The target was a C-type lectin domain-containing protein from Caenorhabditis, possibly a single domain of it: MFNYPEAQSYCESMNSIVTGLETTEERDFIANTGVANLGSDYPQFAGFWVSGVRKSECYAERWESISFCTGIDMQQFTFSDNYLTNYAGYTWDQDQPNRDKVGVWQNCIQMWIRNAAKFPNNVNETLANGNVDDAVCEESYYESYQMRGFACGKVAENPDGAM

The starting design was a 67-residue minibinder: MIKIKDLSKVKIFTIAILPENGKNIYIFVAWIRETGEVLGILKMTEDEKSAILTLEDGYKIKIVKKK

Modelled complex:
Amino acid sequence: MFNYPEAQSYCESMNSIVTGLETTEERDFIANTGVANLGSDYPQFAGFWVSGVRKSECYAERWESISFCTGIDMQQFTFSDNYLTNYAGYTWDQDQPNRDKVGVWQNCIQMWIRNAAKFPNNVNETLANGNVDDAVCEESYYESYQMRGFACGKVAENPDGAM
Amino acid sequence: MIKIKDLSKVKIFTIAILPENGKNIYIFVAWIRETGEVLGILKMTEDEKSAILTLEDGYKIKIVKKK
């Protein structure tokens, strides 16, 4: 399992970056690939890292007075994905982002992969496959979820493909 | 048959799958950014250093894992 810095380092080793979710089609493809390839040996959800790191002013003192730091405003994040032109693939799960978890800021973004094969009753719960949540960048394992993947992205400018 | 004239319109994803047991799997997907049309898919395990991703029109992209 990888935390966000480890995922970022892997993407960089492939001459790539952690990908953003420009379209719903992109989001769905990544999420469905996770479902198809993880099997069923994980909790109700697994997490995949995607691009987005909260700006420092959005977790500093007085962040609430900065309008783009509140709600679901995507300007509160910086994105390593320089090819990202919009955020249509970022669908925040119910009550997300919730920012602080027991005094630890959730400054990175994960995508939820549902374990419908092992937990079929979760199909009707509020958490949809592919929805995003903010998460602690340094975490890779917790009792209720596991970081079991990530996505890198690159425009194919160099067809000899050092990815 | 689709001809790929402008590679800047093609995005290559690496989707990393990190199973609890077994080797990590890396799925490479080439697709057209504007439409989401998938041009090719390649699965590599972490042991592999390179492979060839062949697109629908026969165009080949070599995937090389850096250190």
């Amino acid at each position: 399992m990888f935390n966000y810095p480890e995922a970022q380092s892997y993407c960089e080793s492939m001459n790539s970056i952690v990908t953003g979710l420009e379209t719903t089609e992109e989001r769905d493809f990544i999420a469905n690939t996770g479902v198809a390839n993880l099997g069923s040996d994980y909790p109700q959800f697994a997490g995949f890292w995607v691009s987005g790191v909260r700006k420092s002013e959005c977790y500093a003192e007085r962040w609430e007075s900065i309008s783009f730091c509140t709600g679901i405003d995507m300007q509160q994040f910086t994105f390593s994905d320089n090819y990202l032109t919009n955020y249509a693939g970022y669908t925040w799960d119910q009550d997300q982002p919730n920012r602080d978890k027991v005094g630890v800021w959730q400054n990175c973004i994960q995508m939820w992969i549902r374990n419908a094969a092992k937990f079929p009753n979760n199909v009707n719960e509020t958490l949809a496959n592919g929805n995003v949540d903010d998460a602690v960048c340094e975490e890779s394992y917790y009792e209720s979820y596991q970081m079991r993947g990530f996505a890198c992205g690159k425009v194919a400018e160099n067809p000899d493909g050092a990815m | 048959m689709i001809k790929i004239k402008d590679l800047s319109k093609v995005k290559i994803f690496t989707i990393a799958i990190l199973p609890e047991n077994g080797k990590n799997i890396y799925i490479f997907v080439a697709w057209i950014r504007e439409t989401g049309e998938v041009l090719g898919i390649l699965k590599m395990t972490e042991d592999e250093k390179s492979a060839i991703l062949t697109l629908e029109d026969g165009y080949k992209i070599k995937i090389v894992k850096k250190k």

The site centered on the target strand from Gly149 to Val155, which paired with the binder's first strand through backbone hydrogen bonds. It was flanked by helical surfaces around target Tyr10 and Phe29 and by a loop carrying target Ala156 and Pro159. All structures and changes in binding were predicted computationally, and none was confirmed by measurement. Each variant was built on and compared with the reference, the best design up to that point. Mutated positions always belong to the binder.

## Variant 1

Ile32 to Asp with Ile41 to Met was predicted to favor binding. In the third strand, Met41 packed against target Phe29, which isoleucine had only grazed, plausibly because its longer, flexible chain reached the ring. Position 32 had no lasting target contact before or after. The contributions were not separated, and both mutations entered the reference.

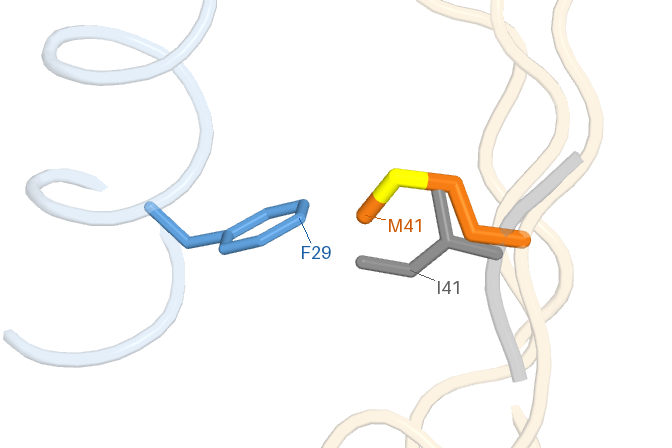
Ile41 to Met beside target Phe29, with the old side chain gray, the new one orange and the target blue. Dashes in these pictures mark polar contacts in a single prediction; only those that persist from model to model count as bonds in the text.

## Variant 2

Ile12 to Gly with Leu18 to Thr yielded a binder predicted to grip less firmly. Gly12 kept the first strand's backbone bond to target Lys154 but lost the packing on Ala156. Just past that strand, Thr18 added hydrogen bonds to target Met1 and Arg148 but gave up Phe2, Gly149 and Phe150. The polar gains apparently did not repay the lost nonpolar contact.

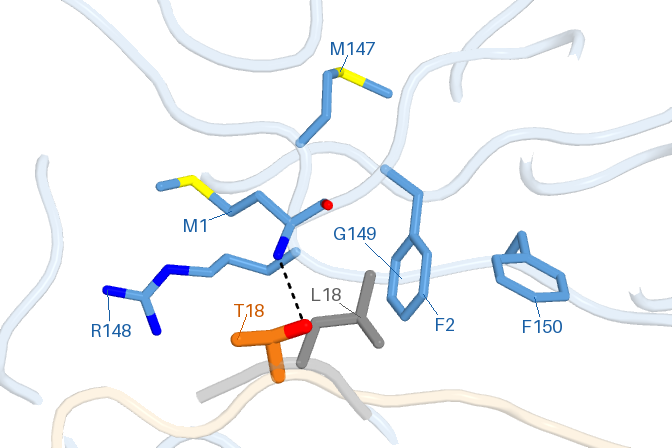
Leu18 to Thr among target Met1, Phe2, Arg148 and Phe150.

## Variant 3

Glu20 to Arg with Ile61 to Leu about matched the reference in predicted binding and was not kept. In its loop, Glu20 had formed a salt bridge with target Arg148 while lying near the like-charged Asp41. Arginine reversed the arrangement, so attraction and repulsion may simply have traded places. Leu61 only brushed target Glu157.

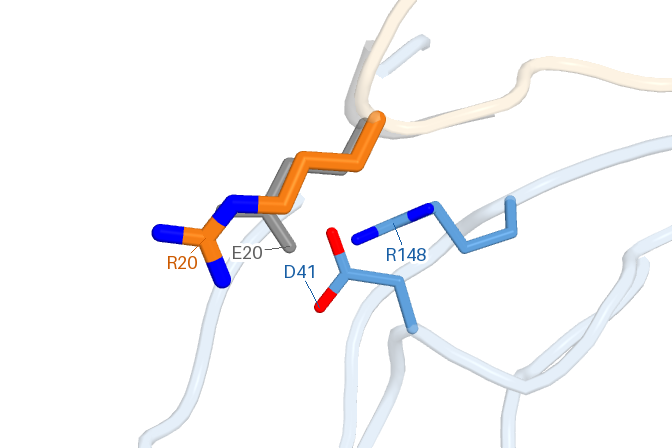
Glu20 to Arg with target Asp41 and Arg148.

## Variant 4

According to the prediction, Ile12 to Leu with Lys66 to Val made the binder no better or worse at holding the target. Leu12, a similarly sized hydrophobe, preserved the backbone bond and the contact with target Ala156, and added packing on Lys154. Near the C-terminus, Val66 largely withdrew from target Ser13. The reference was unchanged.

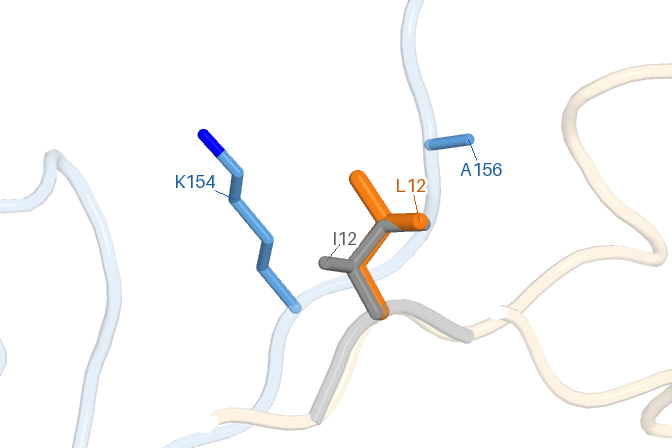
Ile12 to Leu beside target Lys154 and Ala156.

## Variant 5

For Glu20 to Asp with Ile27 to Val, the computed effect on binding was favorable. Asp20 retained the salt bridge to target Arg148, packed against it and no longer lay close to target Asp41, so the shorter acid may have eased repulsion. In the second strand, Val27 contacted target Thr33 where isoleucine had met Asn37. Either could have helped, and both were carried forward.

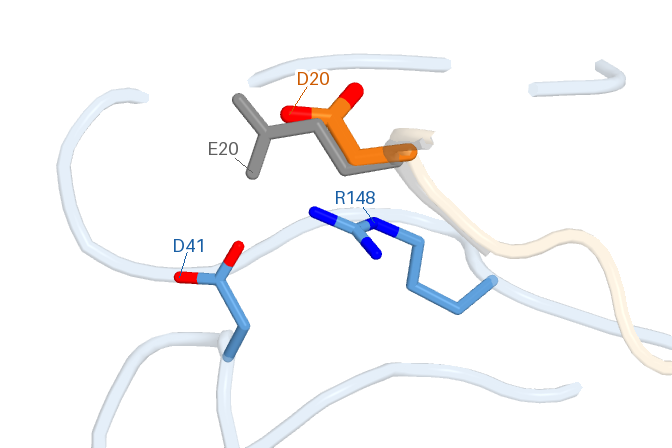
Glu20 to Asp with target Asp41 and Arg148.

## Variant 6

Leu7 to Phe with Lys67 to Arg gave a firmer predicted grip. The broad ring of Phe7, in an N-terminal loop, added target Asn158 to leucine's contacts with Ala156 and Pro159. Arg67 kept lysine's packing on target Tyr10 and added hydrogen bonds to Ser9 and Tyr10, aided presumably by its donor-rich guanidinium group. The pair became part of the reference.

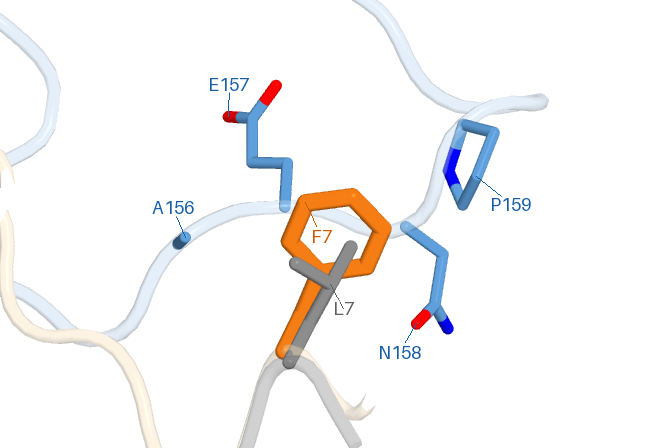
Leu7 to Phe against target Ala156, Asn158 and Pro159.

## Variant 7

Ile12 to Leu with Lys66 to Glu underperformed the reference in predicted binding. Leu12 reproduced isoleucine's contacts, whereas Glu66 kept only marginal contact with target Ser13. Valine had loosened that contact without an evident penalty in variant 4, so the charge reversal was a possible cause, although the contacts showed no repelling partner.

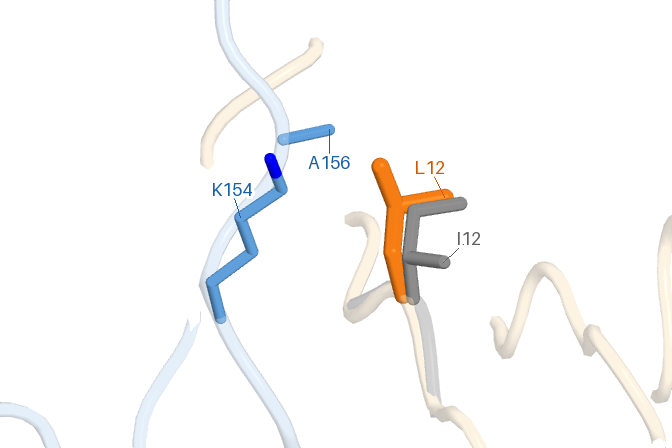
Ile12 to Leu next to target Lys154 and Ala156.

## Variant 8

The prediction was that Val64 to Ser with Lys65 to Tyr weakened the hold on the target. Tyr65 hydrogen-bonded to target Tyr10 and packed on Tyr10 and Met14, which lysine had hardly reached, while Ser64 remained peripheral. However, binder Ile12, Val27 and Lys43 lost their respective contacts with target Lys154, Thr33 and Asn37. The local gain may have come at the expense of fit elsewhere.

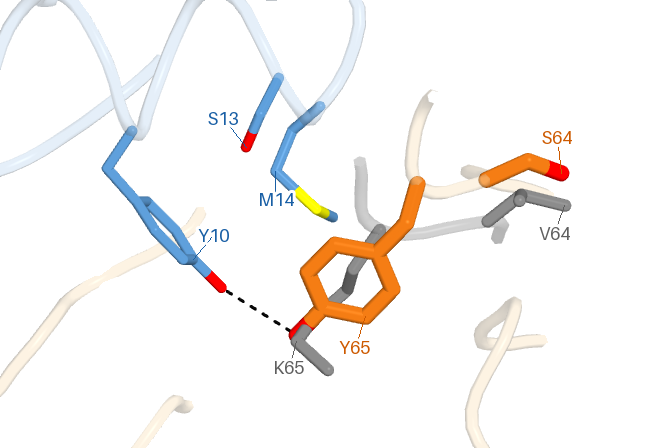
Lys65 to Tyr and Val64 to Ser near target Tyr10, Ser13 and Met14, with the old binder overlaid on the new pose.

## Variant 9

Ile12 to Leu with Phe28 to Ala was predicted to be strongly unfavorable for binding. Leu12 again conserved its contacts, but Ala28, in the second strand, could not reach target Met14. Binder Arg67 also lost hydrogen bonds. Removal of the ring was the likelier cause, since aromatic faces pack well against methionine.

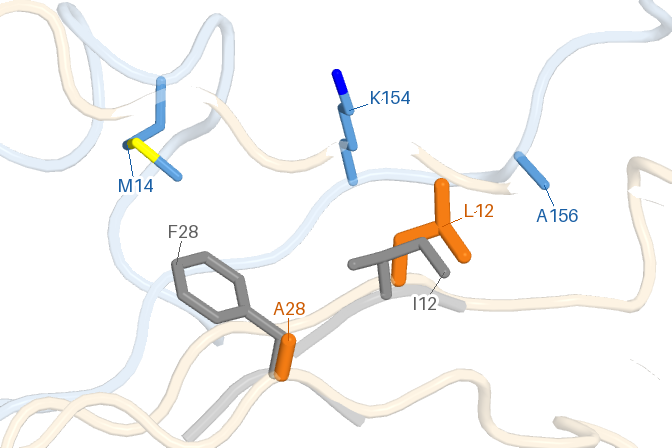
Ile12 to Leu and Phe28 to Ala with target Met14, Lys154 and Ala156.

## Variant 10

Ile12 to Leu with Met41 to Ile produced a binder expected to grip about as firmly as the reference, which was retained. Position 12 kept its contacts. Met41 by now only skimmed target Phe29, as did the restored isoleucine, suggesting that methionine was dispensable in this background.

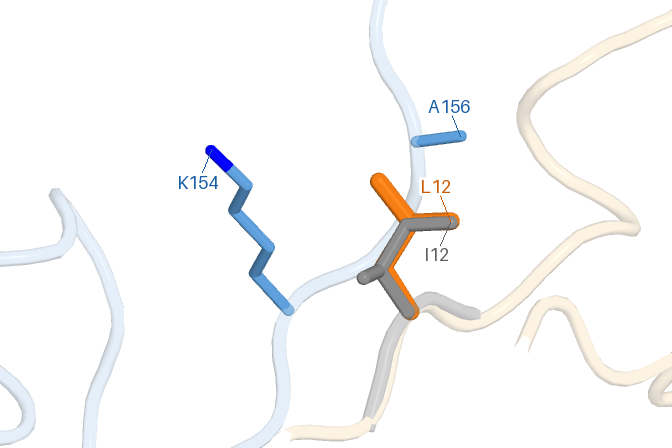
Ile12 to Leu alongside target Lys154 and Ala156.

## Variant 11

Phe13 to Ala with Lys43 to Thr fell below the reference in computed binding. Phe13 had extended from the first strand to target Thr19, Glu26 and Ile30, whereas alanine merely grazed Cys152 and Gly153. In the third strand, Thr43 lost lysine's hydrogen bond to target Asn37. Both replacements appeared too short for their former partners.

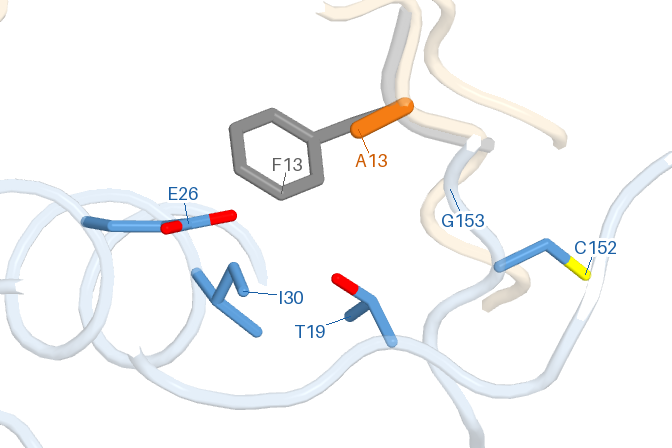
Phe13 to Ala with target Thr19, Glu26, Ile30, Cys152 and Gly153.

## Variant 12

By prediction, Ile63 to Leu with Arg67 to Asp made the binder much worse at holding the target. Position 63 lost only a faint contact with target Met14. Asp67, short and lacking side-chain donors, lost all of arginine's bonding and packing at target Ser9 and Tyr10, making it the more plausible cause.

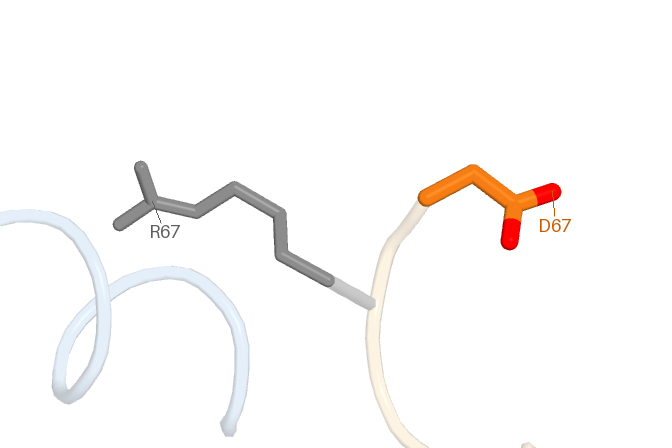
Arg67 to Asp, with the old binder overlaid on the new pose and no target residue near enough to draw.

## Variant 13

Ala16 to Phe with Tyr26 to Ile had a strongly unfavorable predicted effect on binding. Phe16 kept the strand pairing with target Phe150 and reached Phe2 and Tyr10, but neighboring binder Leu18 lost target Phe2 and Gly149. In the second strand, Ile26 gave up most of tyrosine's packing on target Tyr10. Crowding at 16 and loss of the ring at 26 may both have contributed.

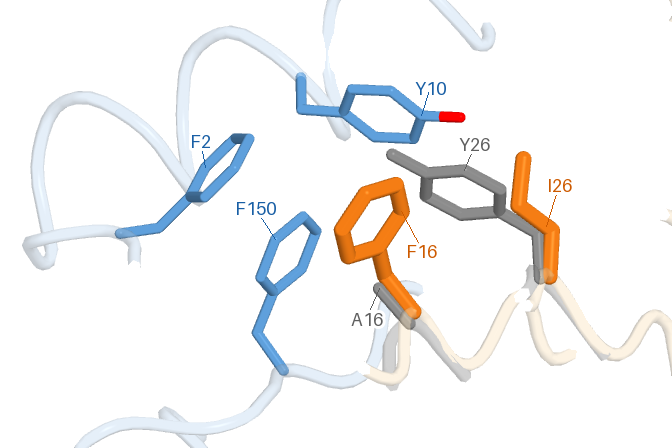
Ala16 to Phe and Tyr26 to Ile among target Phe2, Tyr10 and Phe150.

## Variant 14

Ile15 to Asn with Ala16 to His yielded a far weaker predicted grip. Ile15 had packed on target Phe29, Ile30, Thr33 and Phe48, and asparagine kept only Thr33, consistent with a polar amide being ill-suited to this hydrophobic patch. His16 reached target Phe2 and Tyr10, as phenylalanine had, but the added contact again failed to offset the losses.

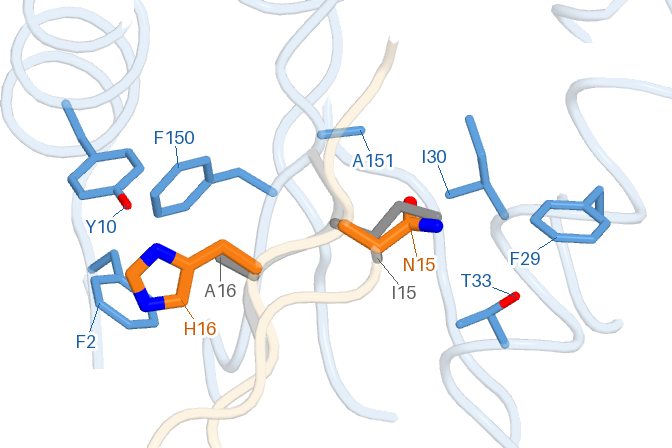
Ile15 to Asn and Ala16 to His with target Phe2, Tyr10, Phe29, Ile30, Thr33 and Phe150.

## Variant 15

Leu18 to Ile with Phe28 to Ile trailed the reference in predicted binding. Ile18 stayed on target Met1, Phe2 and Arg148 but, like threonine, lost Gly149 and Phe150, suggesting that branching next to the backbone fitted poorly here. Ile28 scarcely reached target Met14, so shape appeared to matter even when hydrophobicity was conserved.

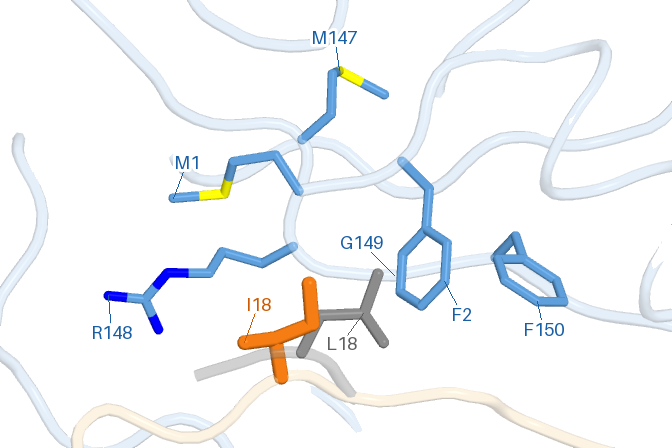
Leu18 to Ile among target Met1, Phe2, Arg148 and Phe150.

## Variant 16

According to the prediction, Phe7 to Tyr with Ile12 to Arg greatly weakened the binder's hold. Tyr7 left target Pro159 and only brushed Ala156 and Asn158, perhaps because its hydroxyl was hard to accommodate. Arg12 kept the backbone bond but lost target Ala156 and placed a positive charge beside Lys154, where repulsion was likely.

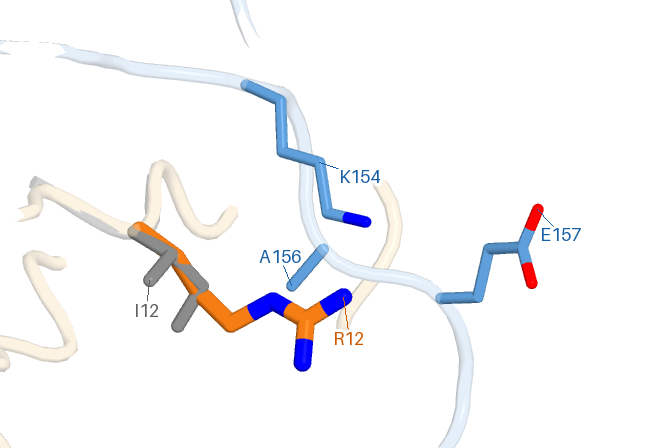
Ile12 to Arg near target Lys154, Ala156 and Glu157.

## Variant 17

For Ile12 to Val with Tyr59 to Ile, the computed effect on binding was strongly unfavorable. The smaller Val12 kept the backbone bond and target Ala156 but no longer packed on Lys154. In the fifth strand, Ile59 lost target Pro159, whose ring suits an aromatic partner. Binder Arg67 also disengaged, so the cost could not be assigned to one site.

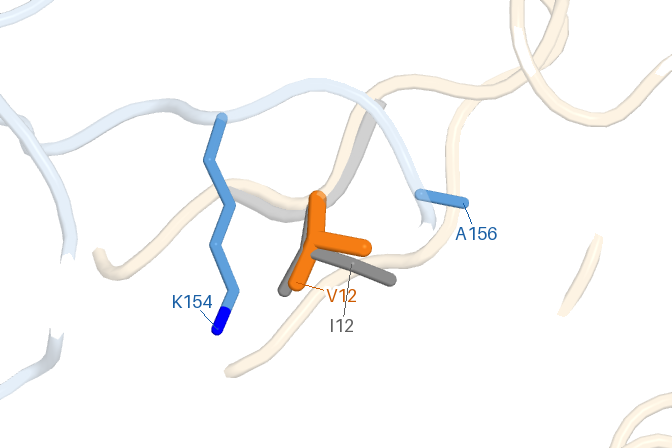
Ile12 to Val beside target Lys154 and Ala156.

## Variant 18

Ile12 to Leu with Phe13 to Leu left the predicted grip about as firm and was not adopted. Leu12 conserved its contacts, while Leu13 kept target Thr19 and exchanged Glu26 and Ile30 for Phe29, suggesting that a sizeable aliphatic residue could replace the ring. Binder Lys43 and Arg67 lost hydrogen bonds, possibly offset by a new salt bridge from binder Arg33 to target Glu22.

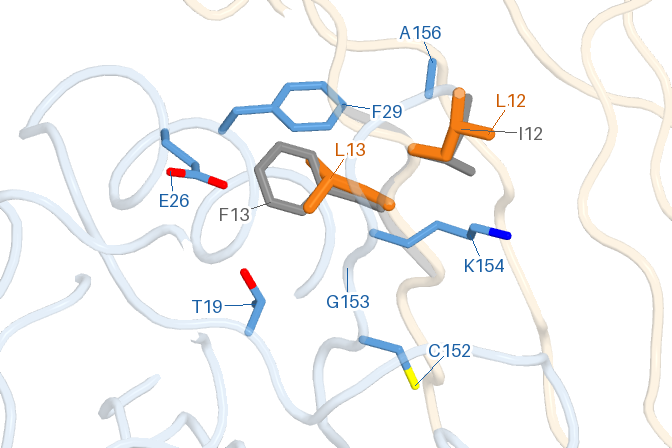
Phe13 to Leu and Ile12 to Leu with target Thr19, Glu26, Phe29, Lys154 and Ala156.

## Variant 19

Lys43 to Gln with Ile61 to Asp stood far below the reference in predicted binding. Gln43 lost the hydrogen bond to target Asn37, Asp61 lost the fifth strand's packing on target Met163, and binder Arg67 came away from Tyr10. Because variant 18 had tolerated losing the Asn37 bond, the charge introduced at a hydrophobic position was the stronger suspect.

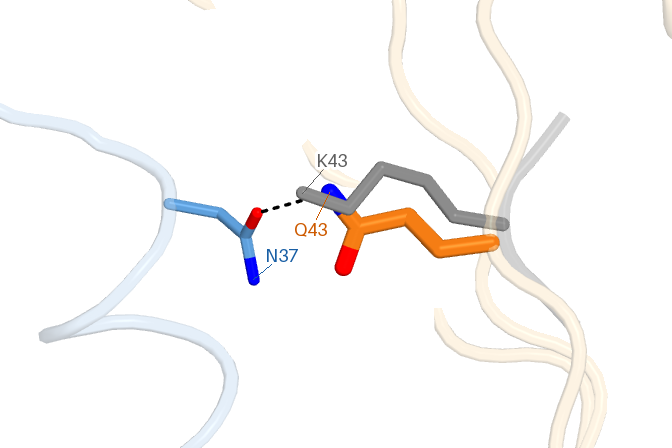
Lys43 to Gln beside target Asn37.

## Final design and requirements of the site

Variant 6 was the best design overall, with a confidently modelled interface and far better predicted binding than the start. It carried Leu7 to Phe, Glu20 to Asp, Ile27 to Val, Ile32 to Asp, Ile41 to Met and Lys67 to Arg: MIKIKDFSKVKIFTIAILPDNGKNIYVFVAWDRETGEVLGMLKMTEDEKSAILTLEDGYKIKIVKKR

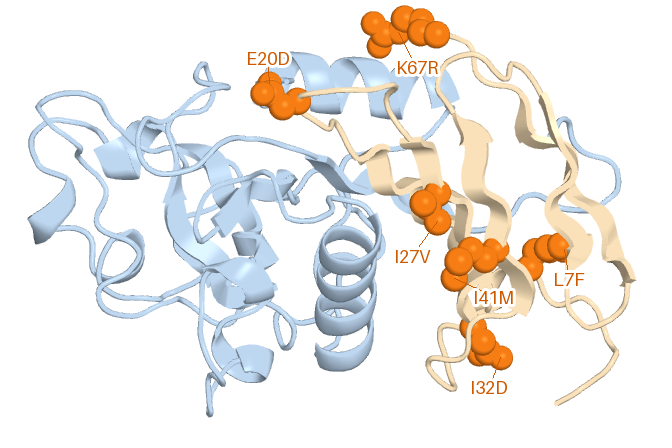
The final complex, with the target pale blue, the binder pale orange and side chains that differ from the start as orange spheres.

Because mutations were paired, preferences at single positions remained inferences. The predictions favored a binder strand paired with the target through the backbone at positions 10, 12, 14, 16 and 18. Along it, they favored isoleucine or leucine at 12, phenylalanine or leucine at 13, isoleucine at 15, a small residue at 16 and leucine at 18. Binder Lys11 formed salt bridges with target Glu26 and Asp81, and Trp31 packed on the helix around Phe29, but neither was varied.

Around this core, the predictions favored aromatic residues at binder positions 7 and 59 against target Pro159, at 26 against Tyr10 and at 28 against Met14, with phenylalanine preferred at 7. They also favored arginine at 67 and a hydrophobe at 61. Aspartate at 20 with valine at 27 did well, although the final model kept Asp20 packed on target Arg148 without the salt bridge and close to Asp41.

Weaker predicted binding accompanied shrinking the packing residues, adding bulk at 16, placing polar or charged groups at 12, 15, 18 or 61, and making 66 or 67 acidic. New contacts were not enough when established packing was lost.